Side-chain recognition between a minibinder and a strand-rich protein surface

A site built mainly from β-strands poses a mixed chemical problem: a partner must cover nonpolar side chains while satisfying exposed backbone groups and accommodating nearby charges. Here such a site belonged to a carboxypeptidase regulatory-like domain-containing protein from unclassified Gammaproteobacteria, and the partner was a 78-residue minibinder. All structures and effects on binding were computational predictions, not measurements.

Target sequence: MVRRSLLGFVMFMFAMGVAQAGKIYGTLQFNGQAVAQGTAVILKCSGQRYSALVGKHGRYTLNVRGEGPCSLTVGGYAGASARVVSYGEPTRYNFIISKNGNGYIIGRM

Starting binder sequence: RLELLRQLPSPRNRRLVEALYRRYRRAMRAGDPALPAGIAELSDEELLAAAVQQNKNEGDDPEYMAELEAVYEAEQAQ

Modelled complex:
């Protein structure tokens, strides 16, 4: 299997969303500080759910099958939800989380 | 489960990641406040997959590896 879905069983594979390495990655910050290592990040894309643990320096990586709109949430930051899009290729999203009343919001850097 | 750990080529890293996974599972059952935020909402498979991916991303960071070794030693003592 490779980039682009140009493989022998293409019609079936294309229907199954084999197009490939959709990667949503980047950094998460709150108040100028990296989000704590080990924090869970959840991505929901059209009924599919992905998760990752925040690494050093607020880094996260989510491997996504397929393309389309997704929502990203971060453990410990209730109310914070960011819209991202999977394009079937690595896409970088760096986020800043801010306090907003009793909850949090996410903005892009 | 075993398929996820096979993504790590090093037997050492497999053991270390498995120890971290078991520690998180135990902490989830105990309601440990030191558990990183959001982990309790993950299924066992999601947690293991995320821990494996973290090792793949961070495996060349000596601070990360030292912390992982410390977890492993603590798990062996129980």
């Amino acid at each position: 299997m490779v980039r682009r879905s140009l493989l022998g069983f293409v019609m079936f594979m294309f229907a199954m969303g084999v197009a490939q390495a959709g990667k949503i990655y980047g950094t998460l910050q709150f108040n100028g500080q990296a989000v704590a290592q080990g924090t869970a990040v959840i991505l929901k894309c059209s009924g599919q759910r992905y998760s990752a643990l925040v690494g050093k320096h607020g880094r996260y990586t989510l491997n996504v099958r397929g393309e389309g709109p997704c929502s990203l949430t971060v453990g410990g930051y209730a109310g914070a939800s960011a819209r991202v899009v999977s394009y079937g290729e690595p896409t970088r999203y760096n986020f800043i989380i801010s306090k907003n009343g009793n909850g949090y919001i996410i903005g892009r850097m | 489960r075993l398929e996820l750990l096979r993504q790590l080529p090093s037997p050492r890293n497999r053991r270390l990641v498995e120890a971290l996974y078991r520690r998180y599972r135990r902490a989830m059952r105990a309601g440990d406040p030191a558990l990183p935020a959001g982990i309790a909402e993950l299924s066992d498979e999601e947690l293991l997959a995320a821990a494996v991916q973290q090792n793949k991303n961070e495996g060349d960071d000596p601070e990360y590896m030292a912390e992982l070794e410390a977890v492993y030693e603590a798990e062996q003592a129980q």

In the starting model, a binder loop laid Pro36, Ala37, Ile39 and Leu42 against the target. The binder's third helix contributed Glu46, Ala50, Gln53 and Gln54, and its fourth supplied Glu63. Each variant was made from the baseline, meaning the best design up to that point, and compared with it.

1. L42Y+A51M was predicted to be strongly deleterious. In the baseline, binder Leu42 rested on target Ala40, and binder Ala51, in the third helix, grazed target Leu53. The variant could not be placed reliably on the target. Both side chains grew, so crowding was plausible, but neither substitution could be blamed alone.

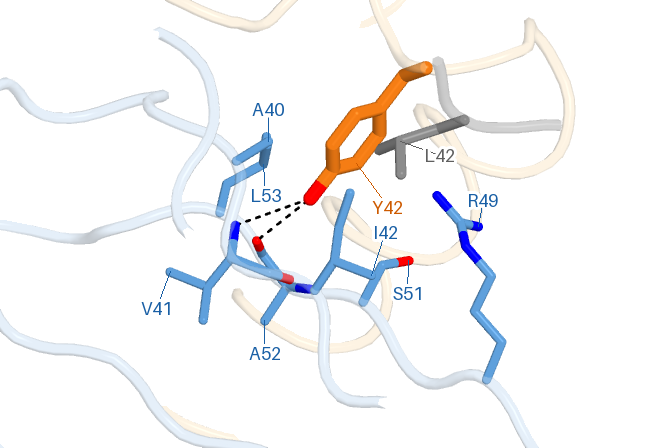
L42Y, with the old side chain in gray, the new one in orange and target residues, including Ala40, Ile42 and Ser51, in blue. These views use one predicted model apiece and draw its polar contacts as dashes; the text follows the consensus of the predictions, so the two can differ.

2. E67Q was computed to be favorable and was carried forward. This fourth-helix position made only glancing contact with target Gln37, whether as an acid or as an amide. The substitution removed a negative charge with little change of shape, but the contacts did not explain the gain.

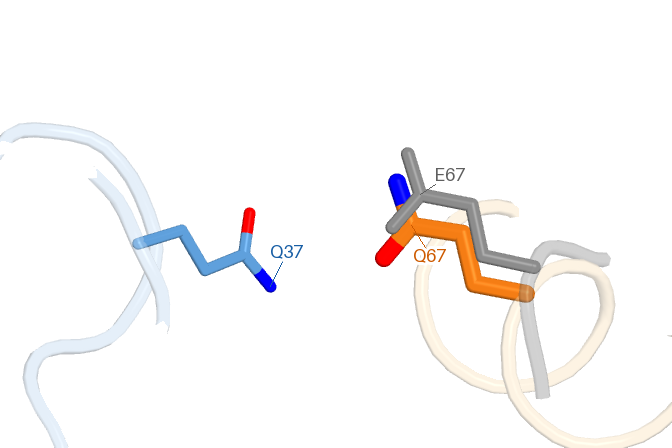
E67Q beside target Gln37.

3. With Q54F, predicted affinity was much lower. Gln54, in the binder's third helix, lay against target Leu53, whereas phenylalanine spread over target Gln37, Leu53, Val54 and Gly55. The broader contact may have come at the price of covering polar groups with a ring that could not hydrogen-bond to them.

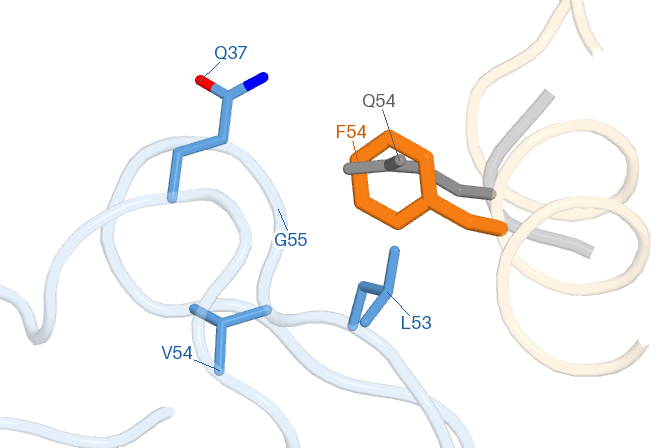
Q54F with target Gln37, Leu53, Val54 and Gly55.

4. A49S was predicted to be beneficial and entered the baseline. Neither alanine nor the more polar serine at this third-helix position touched the target consistently. Elsewhere, binder Leu42 lost its contact with target Ile42, which offered no evident reason for the improvement.

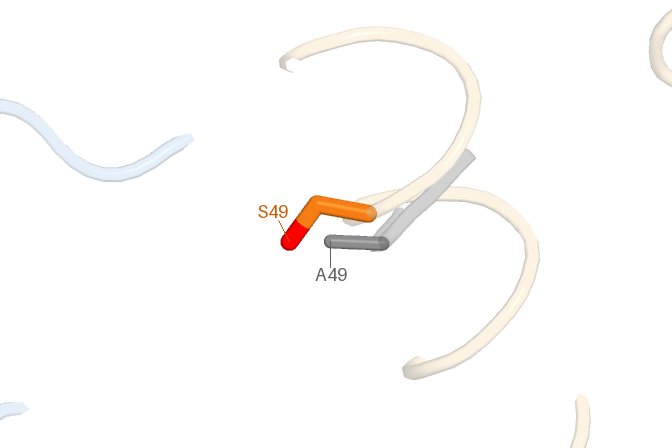
A49S, with no target residue near enough to be drawn.

5. Q54N was computed to be unfavorable. In this baseline, binder Gln54 skimmed target Leu53, Val54 and Gly55. Asparagine settled against Leu53, but binder Ile39, Glu46 and Asn57 lost their packing with target Leu53, Arg49 and Thr61, respectively. Since asparagine kept the amide on a shorter chain, glutamine's reach appeared to matter along with its polarity.

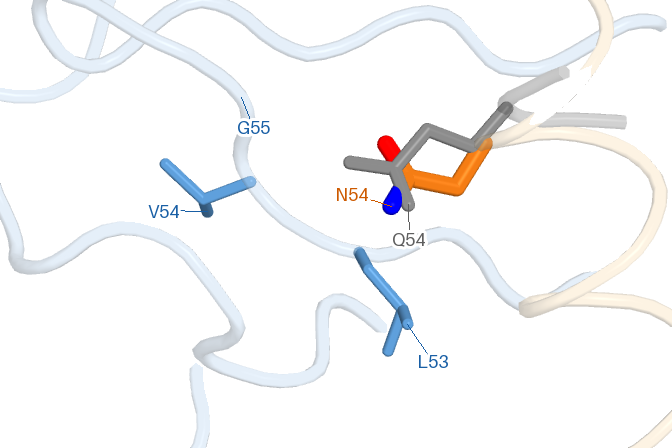
Q54N with target Leu53, Val54 and Gly55.

6. Q67Y lowered predicted affinity. Binder Gln67 by now formed a hydrogen bond with target Gln37, a residue that tyrosine merely brushed. Binder Ile39 also lost its packing against target Leu53. A flexible, neutral amide seemed to suit this position better than either an aromatic ring or the original acid.

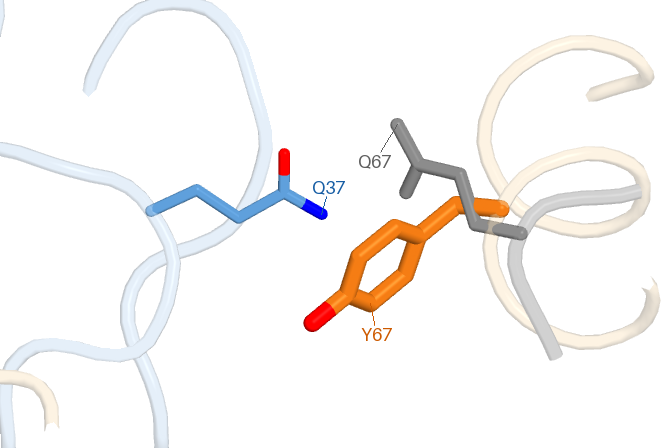
Q67Y beside target Gln37.

7. E46R was computed to be highly unfavorable. Binder Glu46 had lain along target Arg49 and formed a salt bridge with it, while its backbone hydrogen-bonded to target Ser51. The variant yielded no trustworthy binding arrangement, probably because an attractive ion pair had been replaced by neighboring positive charges.

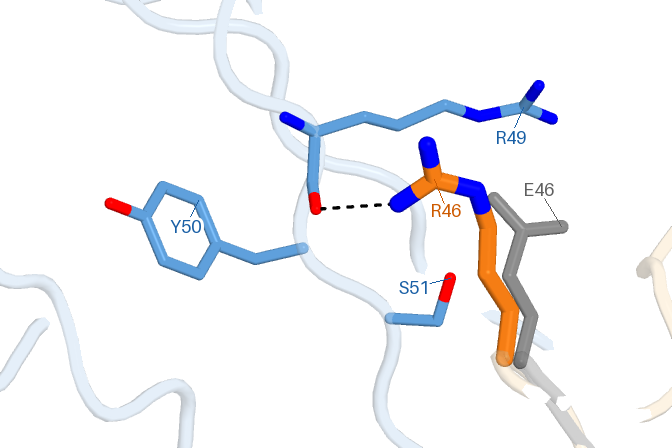
E46R with target Arg49, Tyr50 and Ser51.

8. For A37Y, predicted affinity was far lower. Binder Ala37 shared a main-chain hydrogen bond with target Ala40. Tyrosine preserved that bond and reached target Gly76 and Tyr77, while binder Leu42 regained target Ile42. These contacts did not account for the loss, although a bulky ring may have been hard to accommodate where the backbones met.

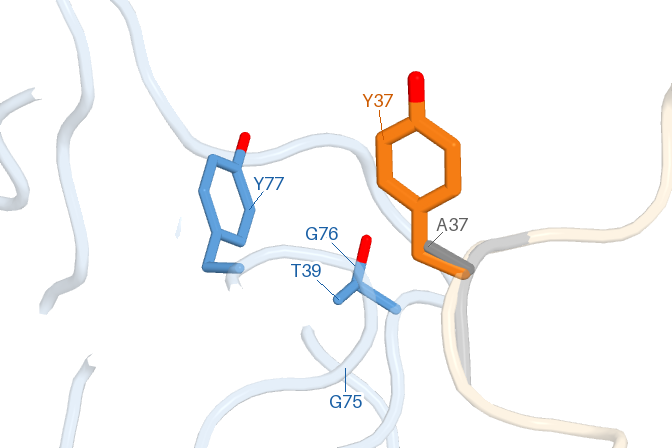
A37Y with target Thr39, Gly75, Gly76 and Tyr77.

9. D44P gave higher predicted affinity and was retained. Neither residue made lasting contact with the target, but binder Leu42 recovered its packing against target Ile42, and binder Asn57 lost its packing against target Thr61. Proline restricts backbone rotation and is often tolerated at the start of a helix, so it may have steadied the junction between the binding loop and the third helix.

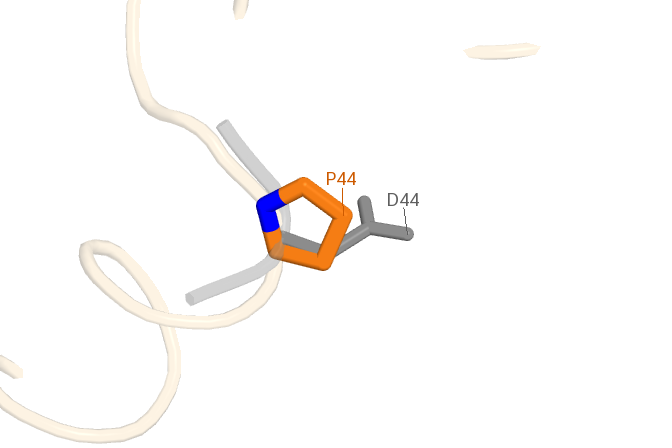
D44P, with no target residue within drawing distance.

10. A27G+N57Y was predicted to be beneficial, and both substitutions joined the baseline. Position 27, in the binder's second helix, had no persistent target contact before or after. In the third helix, Asn57 had only grazed target Thr61, whereas tyrosine lay against it and hydrogen-bonded to target Asn63. Binder Glu58 also gained a salt bridge to target Arg59. Tyrosine's ring and hydroxyl offered a plausible explanation, but its effect was not separated from that of A27G.

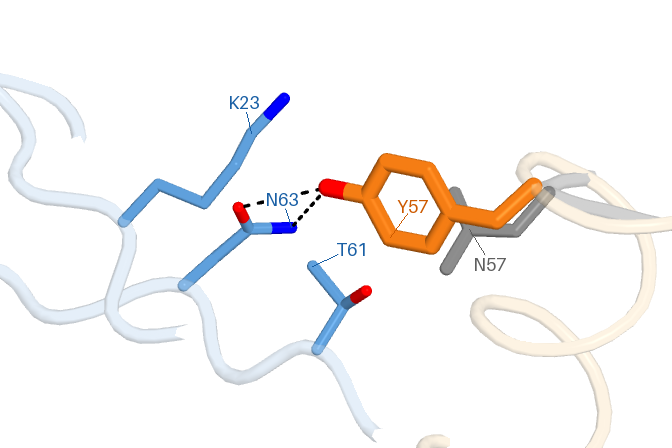
N57Y with target Lys23, Thr61 and Asn63.

11. A50M+Y57F was computed to be strongly unfavorable. Binder Ala50 had nestled against target Ala52 and Leu53, and binder Tyr57 had engaged target Thr61 and Asn63. No dependable complex emerged for the variant. Methionine added bulk at a close approach and phenylalanine removed a hydrogen-bonding hydroxyl, and either or both could have been responsible.

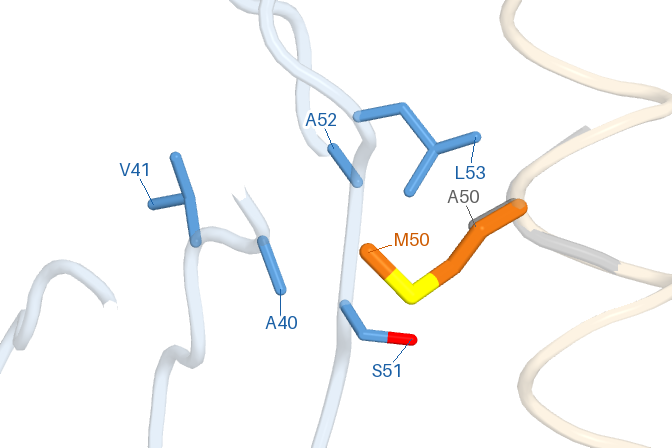
A50M, with the variant overlaid on the earlier design's pose, near target Ala40, Ser51, Ala52 and Leu53.

12. A50E was predicted to be severely deleterious. Once the binder's methyl group facing target Ala52 and Leu53 was replaced, the bound position became uncertain. A longer, charged side chain probably found too little room and too little water on this nonpolar patch. A size limit would also fit the methionine-containing variant.

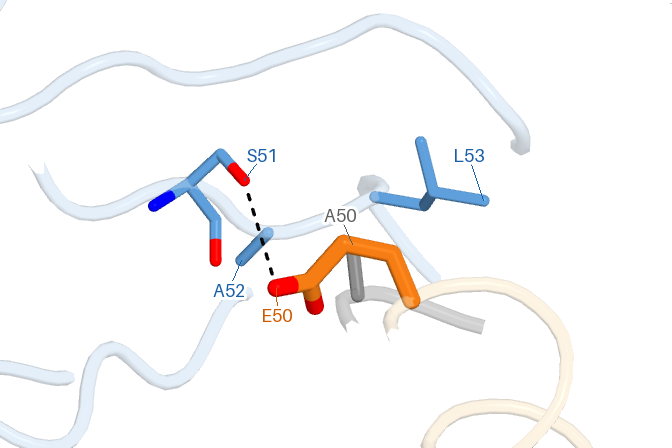
A50E with target Ser51, Ala52 and Leu53.

13. With D61L, predicted affinity fell sharply. Asp61, in the loop between the binder's third and fourth helices, had formed a salt bridge with target Lys56. Leucine found no stable partner, and the bridge from binder Glu58 to target Arg59 also disappeared. This basic part of the target apparently favored a carboxylate over a hydrocarbon.

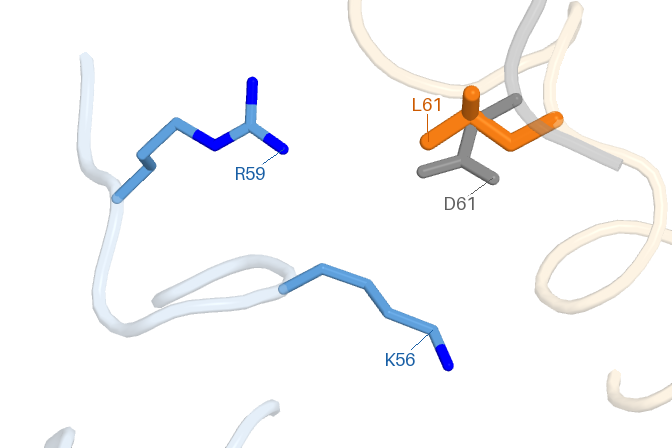
D61L with target Lys56 and Arg59.

14. I39T+E46N was computed to be very unfavorable. At binder position 39, isoleucine and threonine alike lightly touched target Gly38, Ala40 and Leu53. Binder Asn46 made a backbone hydrogen bond to target Ser51 but lacked the salt bridge to target Arg49. Binder Leu42 and Ala50 gained contact with Ser51, while hydrogen bonds were lost from the binder's Glu41 backbone to Arg49 and from binder Gln54 to the target's Val54 backbone. The missing charge was a likely contributor, though the pair left this unresolved.

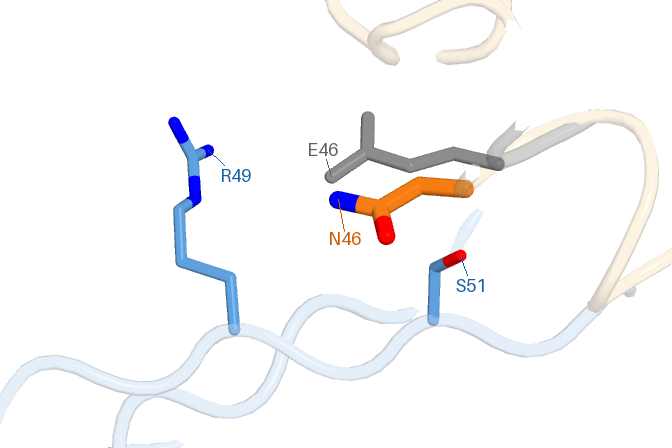
E46N with target Arg49 and Ser51.

15. E41Q was predicted to be roughly neutral and was not adopted. This binder loop residue hydrogen-bonded to target Arg49 through its backbone, as did glutamine, which may explain the tolerance. The salt bridge between binder Glu58 and target Arg59 vanished at no clear cost, suggesting that it contributed little.

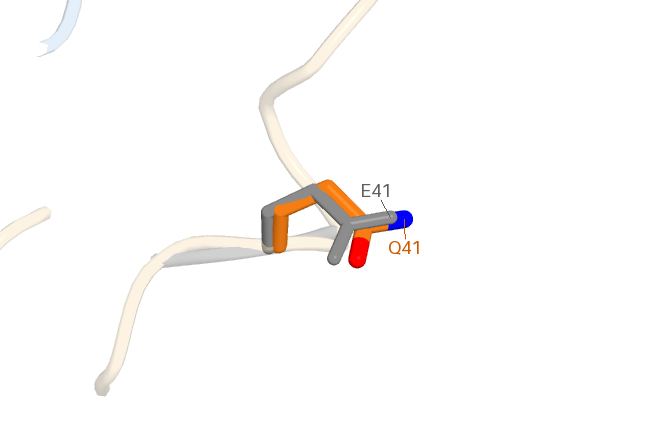
E41Q, with no target residue close enough to be shown.

16. L42F resulted in lower predicted affinity. Binder Leu42 covered target Ala40 and Ile42, and phenylalanine extended this contact to Ser51. Binder Ile39 gained packing against target Ala40, but binder Ala37, Glu41 and Glu58 lost their interactions with target Gly75, Arg49 and Arg59, respectively. The ring may have unsettled the loop, a reading consistent with the earlier variant containing L42Y.

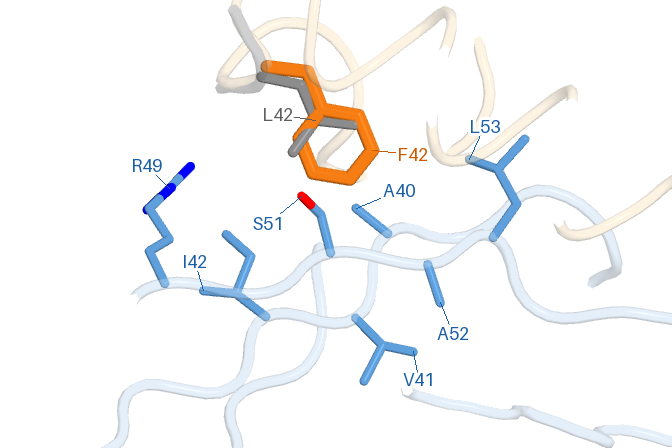
L42F among target residues including Ala40, Ile42, Arg49 and Ser51.

17. A37V was predicted to be highly deleterious. Valine touched target Gly76 but gave up both the main-chain hydrogen bond to target Ala40 and the contact with target Gly75. Branching so close to the backbone may have held the chains apart. Together with A37Y, this suggested that the position needed a small side chain.

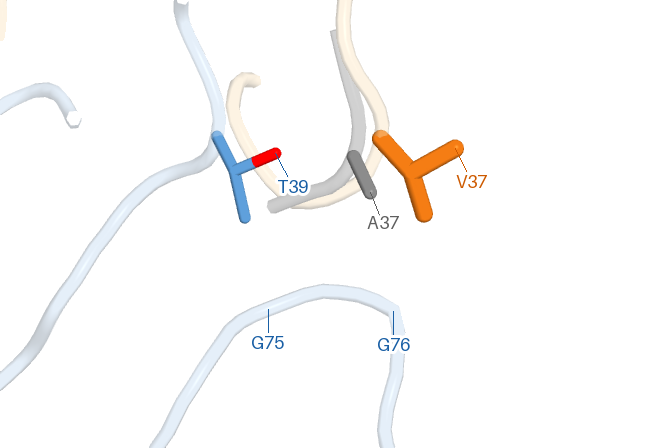
A37V with target Thr39, Gly75 and Gly76.

18. For G38S+E63R, predicted affinity was much lower. Gly38 of the binder loop had lightly contacted target Ala40 and Gly75, while binder Glu63 lay against target Lys56 in a salt bridge. The variant had no reliable placement. Serine may have restricted the loop and arginine may have repelled the lysine, but neither was tested alone.

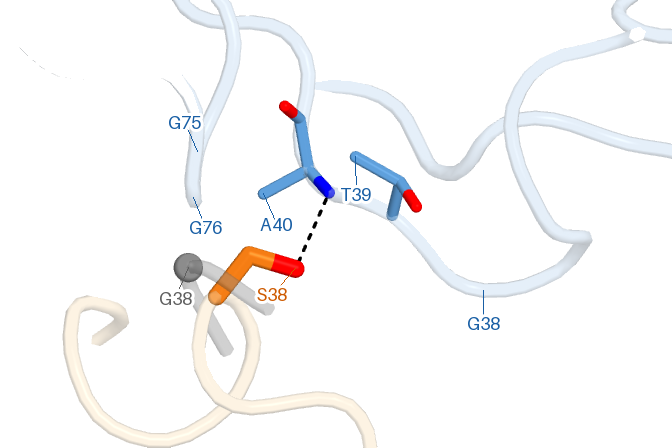
G38S with target Gly38, Thr39, Ala40, Gly75 and Gly76.

19. E46K was computed to be strongly unfavorable. Binder Lys46 hydrogen-bonded to the backbone of target Arg49 and, through its own backbone, to target Ser51. However, the salt bridge to Arg49 was gone, as was the bond from the binder's Glu41 backbone to that residue. Every variant lacking Glu46 had fared far worse in the predictions, pointing to a need for negative charge there.

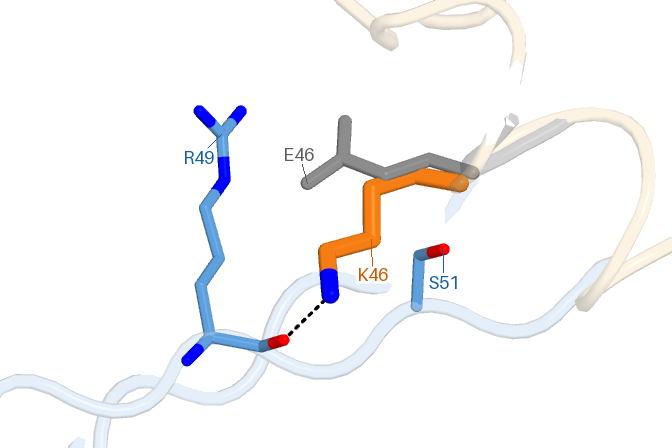
E46K with target Arg49 and Ser51.

The best design was variant 10, which carried A27G+D44P+A49S+N57Y+E67Q. Its predicted affinity was far higher than that of the starting binder, and its interface was modelled with confidence.

Final binder sequence: RLELLRQLPSPRNRRLVEALYRRYRRGMRAGDPALPAGIAELSPEELLSAAVQQNKYEGDDPEYMAQLEAVYEAEQAQ

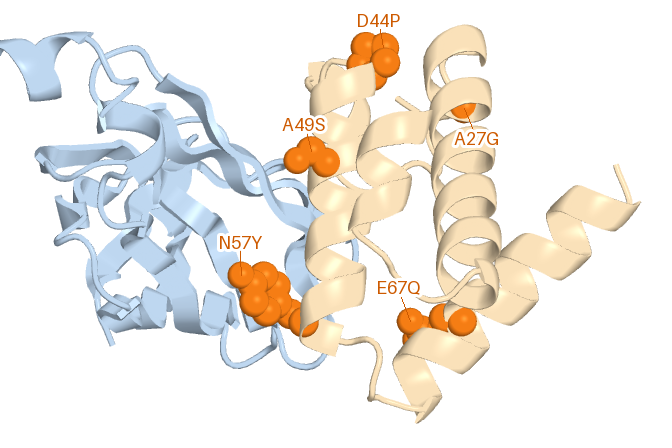
The whole final complex, with the target in pale blue, the binder in pale orange and side chains that differ from the start as orange spheres.

The predictions favored a binder with small side chains at its closest approaches: Ala37, whose backbone bonded to target Ala40, and Ala50, against target Ala52 and Leu53. Over target Ala40 and Ile42, they preferred leucine to an aromatic residue at binder position 42. They also favored acids opposite the target's bases, most clearly binder Glu46 facing Arg49 and binder Asp61 facing Lys56. Support for binder Glu63, also facing Lys56, came only from a double substitution.

Among the binder's neutral polar residues, the predictions favored Gln54 at target Leu53 and the Val54 backbone, and Gln67 beside target Gln37. Binder Tyr57, spanning target Thr61 and Asn63, was favored as part of a pair, while binder Pro44 and Ser49 appeared to help indirectly. The changes to avoid, by these predictions, were added bulk at binder positions 37, 42 and 50, loss or reversal of the charges facing target Arg49 and Lys56, a shorter amide at binder position 54, and aromatic rings in place of binder Gln54 or Gln67.